User: The target is a glutaredoxin family protein from Archaea, possibly one domain of it, and the binder is an antibody Fv.

Target sequence: MLSVTIYTKKECHLCLIAKEELEIIRREFHFTLEEVDIEKDAFAYEKFKHQIPIVEVDGEIISSGKVNGKKLKDKLKQGSQLR

Starting Fv: VH: EVQLVESGGGLVQPGGSLRLSCAASGFTISSAIMHWVRQAPGKGLEWVASIMPSLGLTSYADSVKGRFTISADTSKNTAYLQMNSLRAEDTAVYYCARFEYDPNTHGYGFAYWGQGTLVTVSS VL: DIQMTQSPSSLSASVGDRVTITCRASQSVTWGLAWYQQKPGKAPKLLIYSASRLASGVPSRFSGSRSGTDFTLTISSLQPEDFATYYCQQTFSSRFTFGQGTKVEIK

Backbone model:
């Protein structure tokens, strides 16, 4: 089962939109979803603060600033994660 | 091509001070996160401190916080560990290591290590 | 701090055996997990980074995997030169904590 990670922070409107889009995609595909708050680590914050939300599948970043639904679905189809 | 050379270890009394140096070649430390990792005799690896020289951001293990200071001089391509108020439990081989962050790989791990410098704290 | 708990603390195995070492993180580190090999008197050597990626020059008998917060280092066919202590390390946060180590002894 593929692992999807989203990197976010508090008070991030684009992060809320991205999380909602991931839940819509999750209705069609099986994947684990974890959310990482970049504000909990100063090094992570400085590295990512201008790129969030970041979406990652099995350790590969597939989009930043928004969800790339086509790219995510393509990865999930290759892994046979269709519900 | 990438090399890290530690220096400054030695014998010191409890309560004393010592400064370790890590001279880097084959890369620019401002592009990396530099680390000190220690290993007490017969014990495992313990992360001590890190610095992101480009931003001056630092992080310390609780066991050394307030006593040790990590710093960098990018003009000399060298990282430092200033160790104050030394205790017997600080006795260890101190390694310098490099971490280069790459979002697509979550970093390459600590691929480059120095050979270590021994610090002995003994009365 | 993210605690890294390795098991077992030591093991003995024969040449050719499949060896598995586990490392559990106290909270998610995503894929930010590295494995090291250390021989006496030497600096650690990177084996695996990003939980599953093989470092340059490391034999293909070494592999790593992730299941949630559980990470595994596998040596598919143990060789005499694999006698060493192995460490996991989280590389996700700026506190870069290590597991306590696993000593592998060749019978």
């Amino acid at each position: 089962m593929l692992s999807v990670t989203i990197y976010t922070k508090k008070e991030c409107h684009l992060c809320l939109i991205a999380k909602e889009e991931l839940e819509i995609i999750r209705r069609e595909f099986h994947f684990t979803l974890e959310e990482v708050d970049i504000e909990k680590d100063a090094f992570a914050y400085e590295k990512f603060k201008h790129q969030i939300p970041i979406v990652e599948v099995d350790g590969e970043i597939i989009s930043s600033g928004k969800v790339n639904g086509k790219k995510l679905k393509d990865k999930l189809k290759q892994g046979s994660q269709l519900r | 091509e990438v090399q890290l050379v530690e220096s400054g270890g030695g014998l010191v009394q409890p309560g004393g001070s010592l400064r370790l140096s890590c001279a880097a070649s084959g890369f620019t430390i401002s592009s990396a996160i530099m680390h000190w990792v220690r290993q007490a005799p017969g014990k495992g690896l313990e992360w001590v401190a890190s610095i992101m020289p480009s931003l001056g951001l630092t992080s310390y293990a609780d066991s050394v916080k307030g006593r040790f200071t990590i710093s960098a001089d990018t003009s000399k391509n060298t990282a430092y560990l200033q160790m104050n108020s030394l205790r017997a439990e600080d006795t260890a081989v101190y390694y310098c290591a490099r971490f280069e962050y790459d979002p697509n790989t979550h970093g390459y791990g600590f691929a480059y290590w120095g050979q270590g410098t021994l610090v002995t704290v003994s009365s | 701090d993210i605690q890294m708990t390795q098991s077992p603390s030591s093991l003995s195995a024969s040449v050719g055996d499949r060896v598995t070492i586990t490392c559990r993180a106290s909270q998610s580190v995503t894929w930010g997990l590295a494995w090291y090999q250390q021989k006496p008197g030497k600096a650690p050597k990177l084996l695996i980074y990003s939980a599953s990626r093989l470092a340059s020059g490391v034999p293909s008998r070494f592999s790593g995997s992730r299941s949630g917060t559980d990470f595994t280092l596998t040596i598919s066919s143990l060789q005499p030169e694999d006698f060493a202590t192995y460490y996991c390390q989280q590389t996700f946060s700026s506190r870069f904590t290590f597991g306590q180590g696993t000593k592998v002894e060749i019978k």

Where is the site?

Reply: It spans a strand surface, including Tyr7, Glu34, Val36 and Glu56, nearby loops bearing Asp41 and Asp58, and a helical stretch from Ala42 to Phe48. All structures and effects here come from prediction rather than measurement, and real binding may differ.

HC and LC mark the binder's heavy and light chains, and unprefixed residues belong to the target. Numbering runs sequentially along each chain and follows no antibody scheme. Each round is compared with the baseline, the best design so far.

User: What does HC p.Ile33Leu do?

Reply: HC Ile33, in CDR-H1, rests against the target's Phe43. The mutant is predicted to bind more weakly, so the baseline stays. Its placement is too uncertain to read contacts from, but the aromatic ring may suit isoleucine's branching better than leucine's.

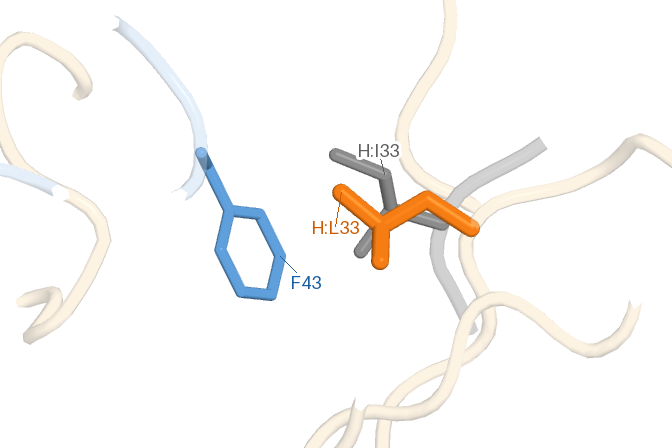
HC p.Ile33Leu is overlaid on the earlier pose beside Phe43, with the old side chain gray, the new one orange and the target blue. Each close-up shows one of several predicted models, with close polar atoms joined by dashes; the text follows the consensus of the predictions, so the two can differ.

User: And HC p.Pro103Arg?

Reply: This CDR-H3 proline only grazes Ile61. Predicted binding is essentially unchanged, and the mutation is dropped. Arginine brushes Gln51 and Ile61 without finding a charged partner, while HC Asn104 gains a backbone hydrogen bond with Ile61 that brings no evident benefit.

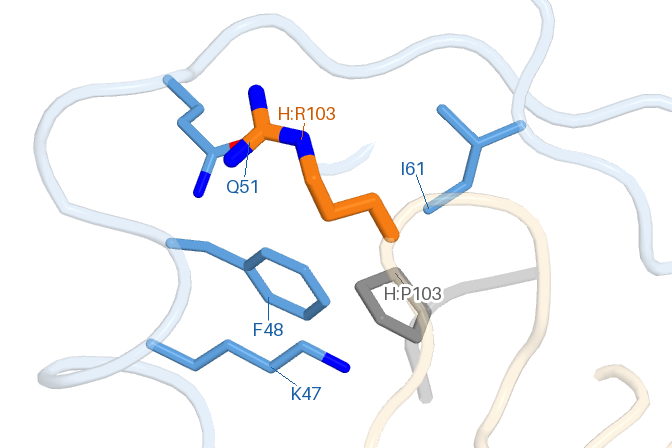
HC p.Pro103Arg is shown with target Lys47, Phe48, Gln51 and Ile61.

User: What about LC p.Gly32Arg?

Reply: LC Gly32, in CDR-L1, has no stable contact with the target. The mutation is predicted to improve binding and enters the baseline. Arginine forms a salt bridge with Glu56 and a hydrogen bond to Tyr7. Reaching that acid with a long, positive side chain probably outweighs two losses: the packing of HC His106 against Glu56 and the hydrogen bond from LC Thr30 to Tyr7.

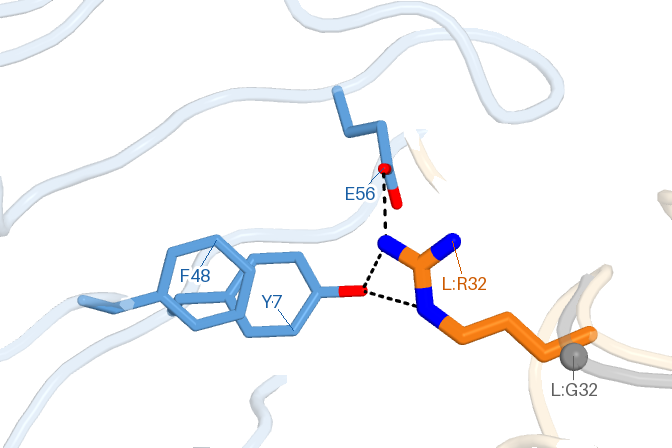
LC p.Gly32Arg appears with target Tyr7, Phe48 and Glu56.

User: How does LC p.Ser94Lys fare?

Reply: LC Ser94, in CDR-L3, hydrogen-bonds to Asp41 through both backbone and side chain, and lies against Phe43. With lysine, the Fv is predicted to bind much more weakly, so serine stays. No reliable pose emerges. A positive charge looks attractive beside an aspartate, but lysine probably cannot reproduce the hydroxyl's short-range bond.

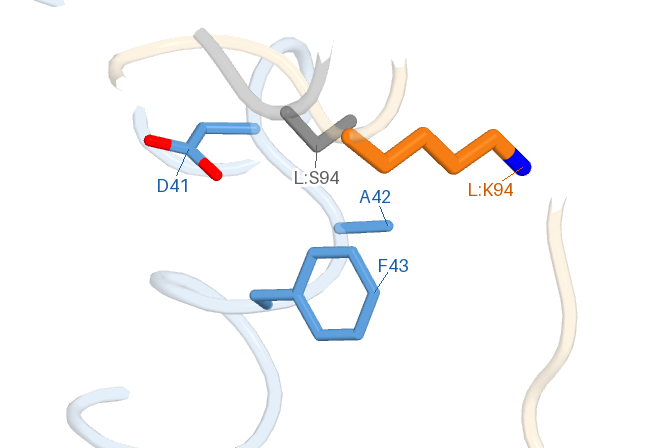
LC p.Ser94Lys is drawn with target Asp41, Ala42 and Phe43.

User: And LC p.Ser94Glu?

Reply: This replaces the same serine beside Asp41 and Phe43. It is predicted to impair binding greatly and is discarded, again with no trustworthy pose. Repulsion from Asp41 may contribute, but since both charges fail, the position more likely favors neutral hydrogen bonding.

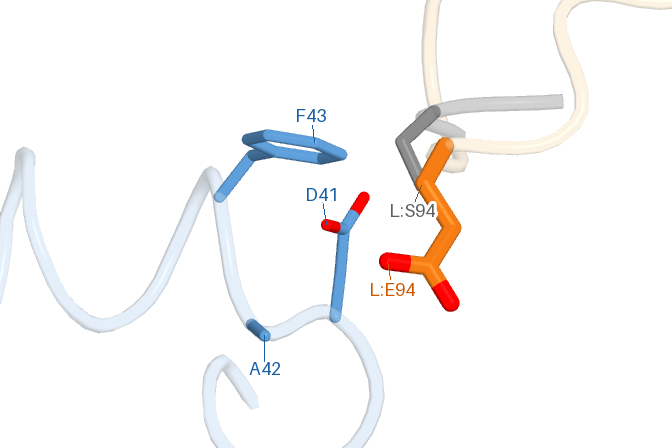
LC p.Ser94Glu is drawn with target Asp41, Ala42 and Phe43.

User: What happens with HC p.Leu55Ser?

Reply: HC Leu55, in CDR-H2, leans on Glu46. The mutant is predicted to bind much more tightly and becomes the baseline. Serine keeps that contact, and HC Met52 now reaches Glu46 too. A small polar group may suit the carboxylate better and let the loop settle, although this modest contact change only partly explains so large a gain.

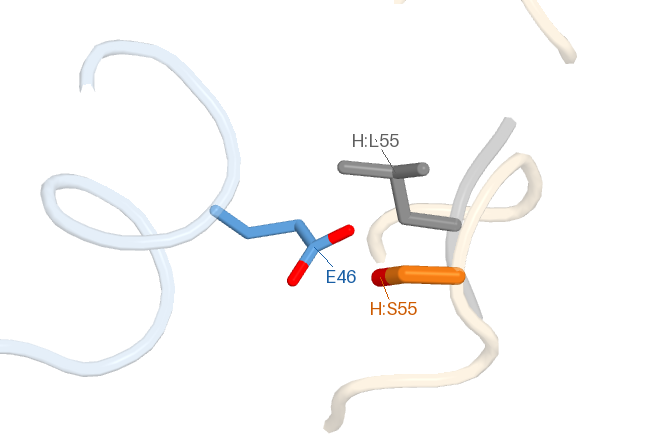
HC p.Leu55Ser is shown beside target Glu46.

User: What about HC p.His106Val + LC p.Thr30Val?

Reply: In the current baseline, HC His106 in CDR-H3 hydrogen-bonds to Glu56 and sits against it and Ile61. LC Thr30 in CDR-L1 skims Thr5, Tyr7, Glu34 and Val36. Together the mutations are predicted to improve binding, and both are carried forward.

HC Val106 nestles among Tyr7, Phe48, Glu56 and Ile61, with a backbone hydrogen bond to Glu56. LC Val30 fits against Thr5, Glu34 and Val36. Compact nonpolar side chains seem to suit this surface, but neither can be credited alone.

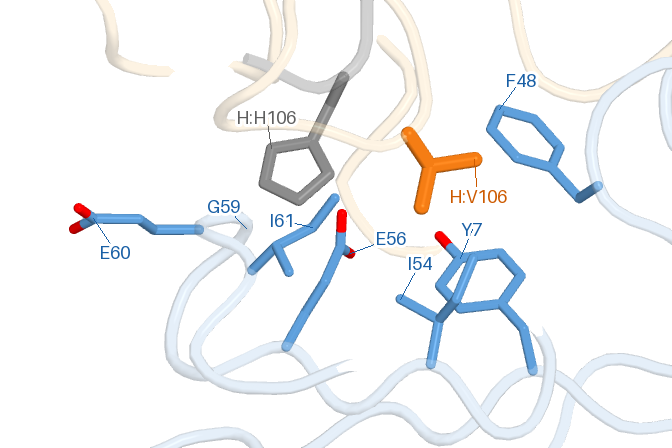
HC p.His106Val is shown among target residues including Tyr7, Phe48, Glu56 and Ile61.

User: And HC p.Asp102Pro + HC p.Asn104Thr?

Reply: Both lie in CDR-H3, where HC Asp102 has no lasting target contact and HC Asn104 shares a backbone-to-backbone hydrogen bond with Ile61. Binding is predicted to stay about level, so neither is kept. Proline makes no steady contact, and threonine only brushes Ile61. The lost bond may matter little, or proline's stiffness may offset it.

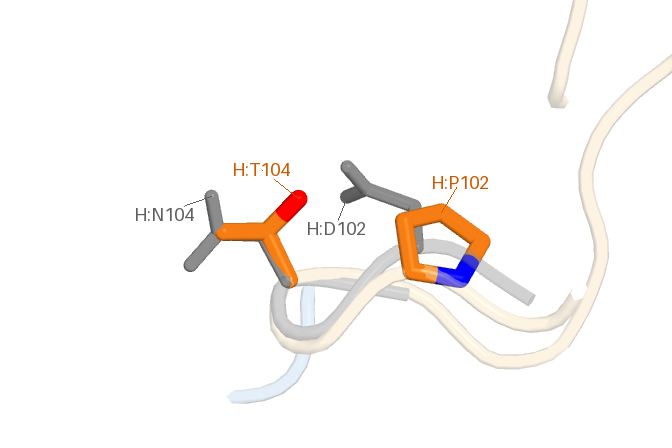
HC p.Asp102Pro + HC p.Asn104Thr is shown with no target residue near enough to draw.

User: What does HC p.Gly109Lys do?

Reply: This CDR-H3 glycine does not consistently touch the target. The prediction shows little difference in binding, and the baseline stands. Lysine finds no steady partner either, which probably explains why its charge adds nothing.

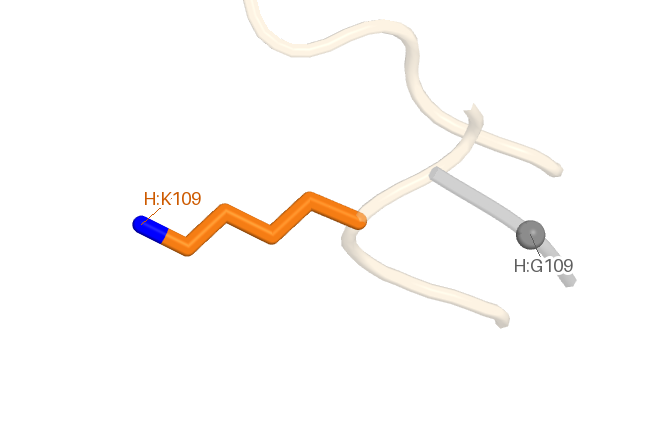
HC p.Gly109Lys is shown with the old binder overlaid on the new pose and no target residue in drawing range.

User: How about LC p.Ser52Lys?

Reply: LC Ser52, in CDR-L2, lightly touches Asp58. The mutant is predicted to bind about as tightly as the baseline and is not adopted. Lysine does lie against Asp58 and form a salt bridge, but the cost of shedding water and ordering a flexible side chain may cancel the attraction.

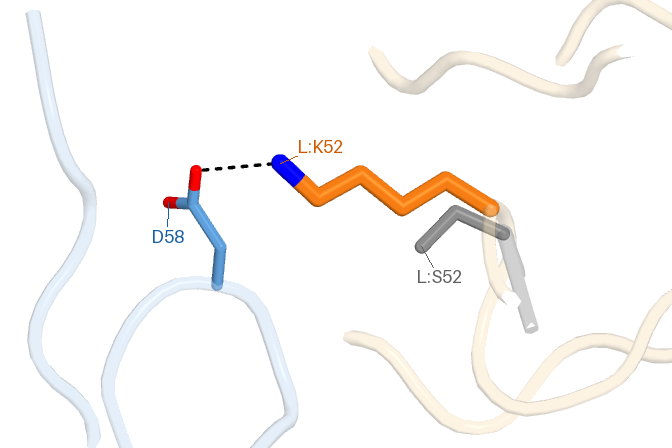
LC p.Ser52Lys appears beside target Asp58.

User: What comes of HC p.Tyr101Met + LC p.Arg32His?

Reply: HC Tyr101, in CDR-H3, lies against Lys47 and Phe48. LC Arg32 now pairs with Glu56 and hydrogen-bonds to the Gly59 backbone. The combination is predicted to impair binding and is dropped. Methionine merely grazes Lys47, while histidine trades arginine's contacts for packing and a hydrogen bond with Tyr7. Lost aromatic packing, the lost salt bridge or both could be responsible.

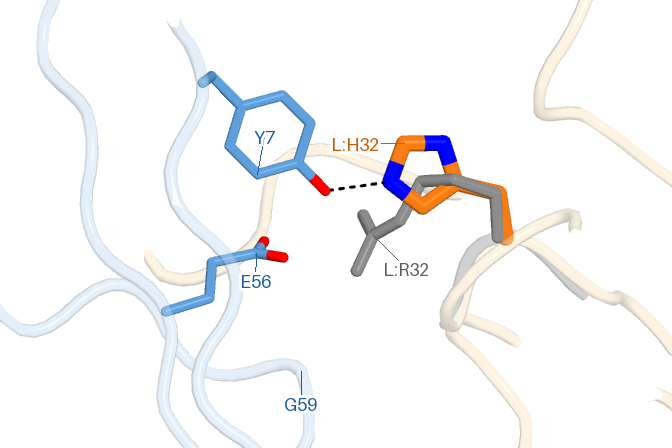
LC p.Arg32His is drawn with target Tyr7, Glu56 and Gly59.

User: And LC p.Val30Ile + LC p.Ser94Gly?

Reply: LC Val30 contacts Thr5, Glu34 and Val36, and LC Ser94 engages Asp41 and Phe43. This variant is predicted to bind far more weakly, so the baseline holds.

Isoleucine sits against Tyr7 and Val36, and glycine retains only the backbone bond to Asp41. Hydrogen bonds from LC Ser28 to Glu34 and LC Arg32 to Gly59 disappear, as does the packing of HC Leu57 against Glu46. Extra bulk or the missing hydroxyl may shift the interface, but this round cannot separate them.

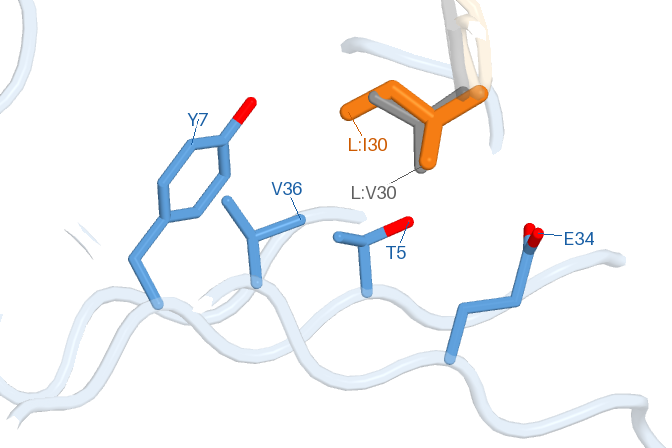
LC p.Val30Ile is shown with target Thr5, Tyr7, Glu34 and Val36.

User: What about LC p.Ser93Thr?

Reply: LC Ser93, in CDR-L3, makes glancing contact with Asp41. Predicted binding hardly moves, and serine stays. Threonine touches Asp41 just as lightly, so its extra methyl apparently has little to do.

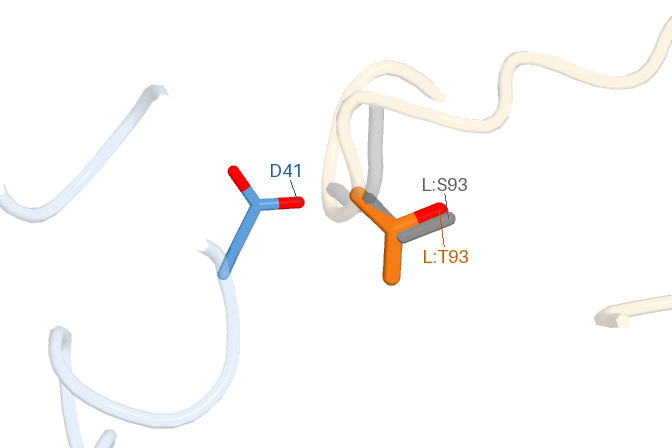
LC p.Ser93Thr appears beside target Asp41.

User: How does HC p.Val106Thr + LC p.Ser94Gln fare?

Reply: HC Val106 sits among Tyr7, Phe48, Glu56 and Ile61, and LC Ser94 meets Asp41 and Phe43. The pair is predicted to leave binding about the same and is not kept.

Threonine preserves valine's contacts and adds hydrogen bonds to Tyr7 and Glu56. Glutamine keeps the backbone bond to Asp41, rests against Asp41 and Phe43, and hydrogen-bonds to the Ala42 and Phe43 backbones. LC Phe96 gains contact with Phe43 as HC Ser59 loses it, and LC Arg32 loses its bonds to Glu56 and Gly59. Gains and losses may balance. Glutamine's fit here suggests that length alone does not explain the lysine and glutamate results.

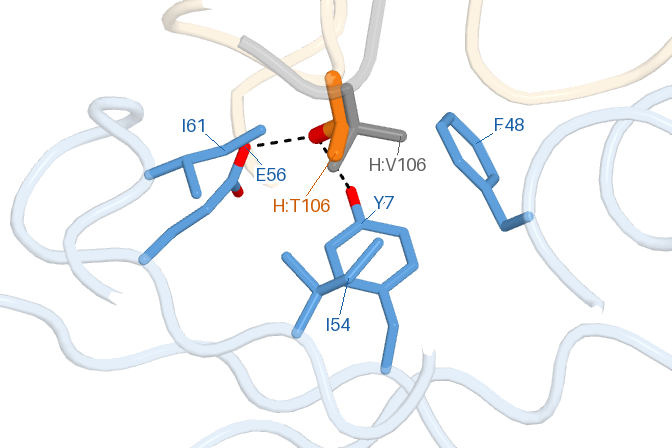
HC p.Val106Thr is drawn with target Tyr7, Phe48, Ile54, Glu56 and Ile61.

User: And HC p.Ile29Leu?

Reply: HC Ile29, in CDR-H1, has no persistent target contact. No appreciable change in binding is predicted, and the baseline remains. Leucine also stays off the target, so the swap probably leaves the interface undisturbed.

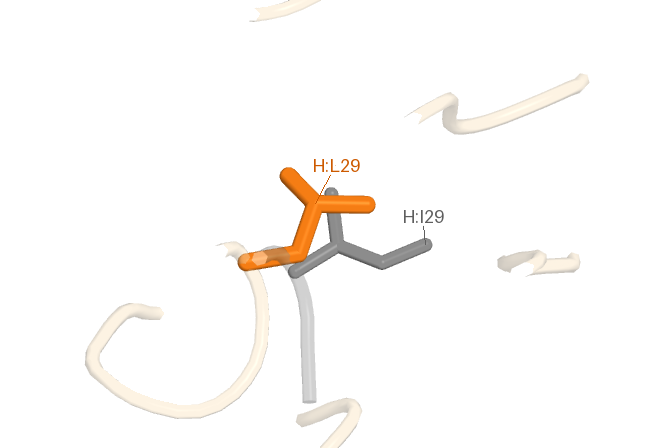
HC p.Ile29Leu is shown with no target residue close enough to include.

User: Which design is best overall?

Reply: It carries LC p.Gly32Arg + HC p.Leu55Ser + HC p.His106Val + LC p.Thr30Val. It is predicted to bind much more tightly than the starting Fv, with a confidently modelled interface.

Final Fv: VH: EVQLVESGGGLVQPGGSLRLSCAASGFTISSAIMHWVRQAPGKGLEWVASIMPSSGLTSYADSVKGRFTISADTSKNTAYLQMNSLRAEDTAVYYCARFEYDPNTVGYGFAYWGQGTLVTVSS VL: DIQMTQSPSSLSASVGDRVTITCRASQSVVWRLAWYQQKPGKAPKLLIYSASRLASGVPSRFSGSRSGTDFTLTISSLQPEDFATYYCQQTFSSRFTFGQGTKVEIK

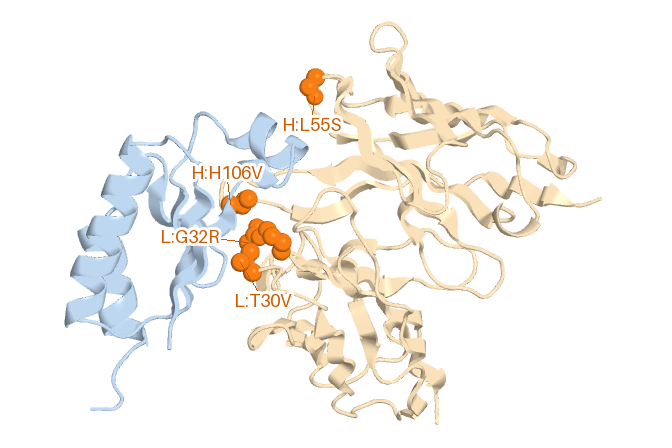
The final complex shows the target in pale blue and the binder in pale orange, with side chains that differ from the start as orange spheres.

User: What does this target want from a binder?

Reply: On the helical side, the predictions favor surrounding Phe43 with HC Ile33, HC Met52 and HC Leu57, placing a small polar residue at HC 55 beside Glu46, and probably keeping HC Tyr101 against Lys47 and Phe48. On the strands, they favor arginine at LC 32 for Glu56 and compact side chains at HC 106 and LC 30, where the valines are supported only as a pair. Beside Asp41, they favor a neutral hydrogen-bonding residue at LC 94, with serine the best supported.

They disfavor either charge at LC 94 and leucine at HC 33, as well as HC Met101 combined with LC His32, and LC Ile30 combined with LC Gly94. Mutations at the fringe of the site bring no predicted gain, even when they add a salt bridge.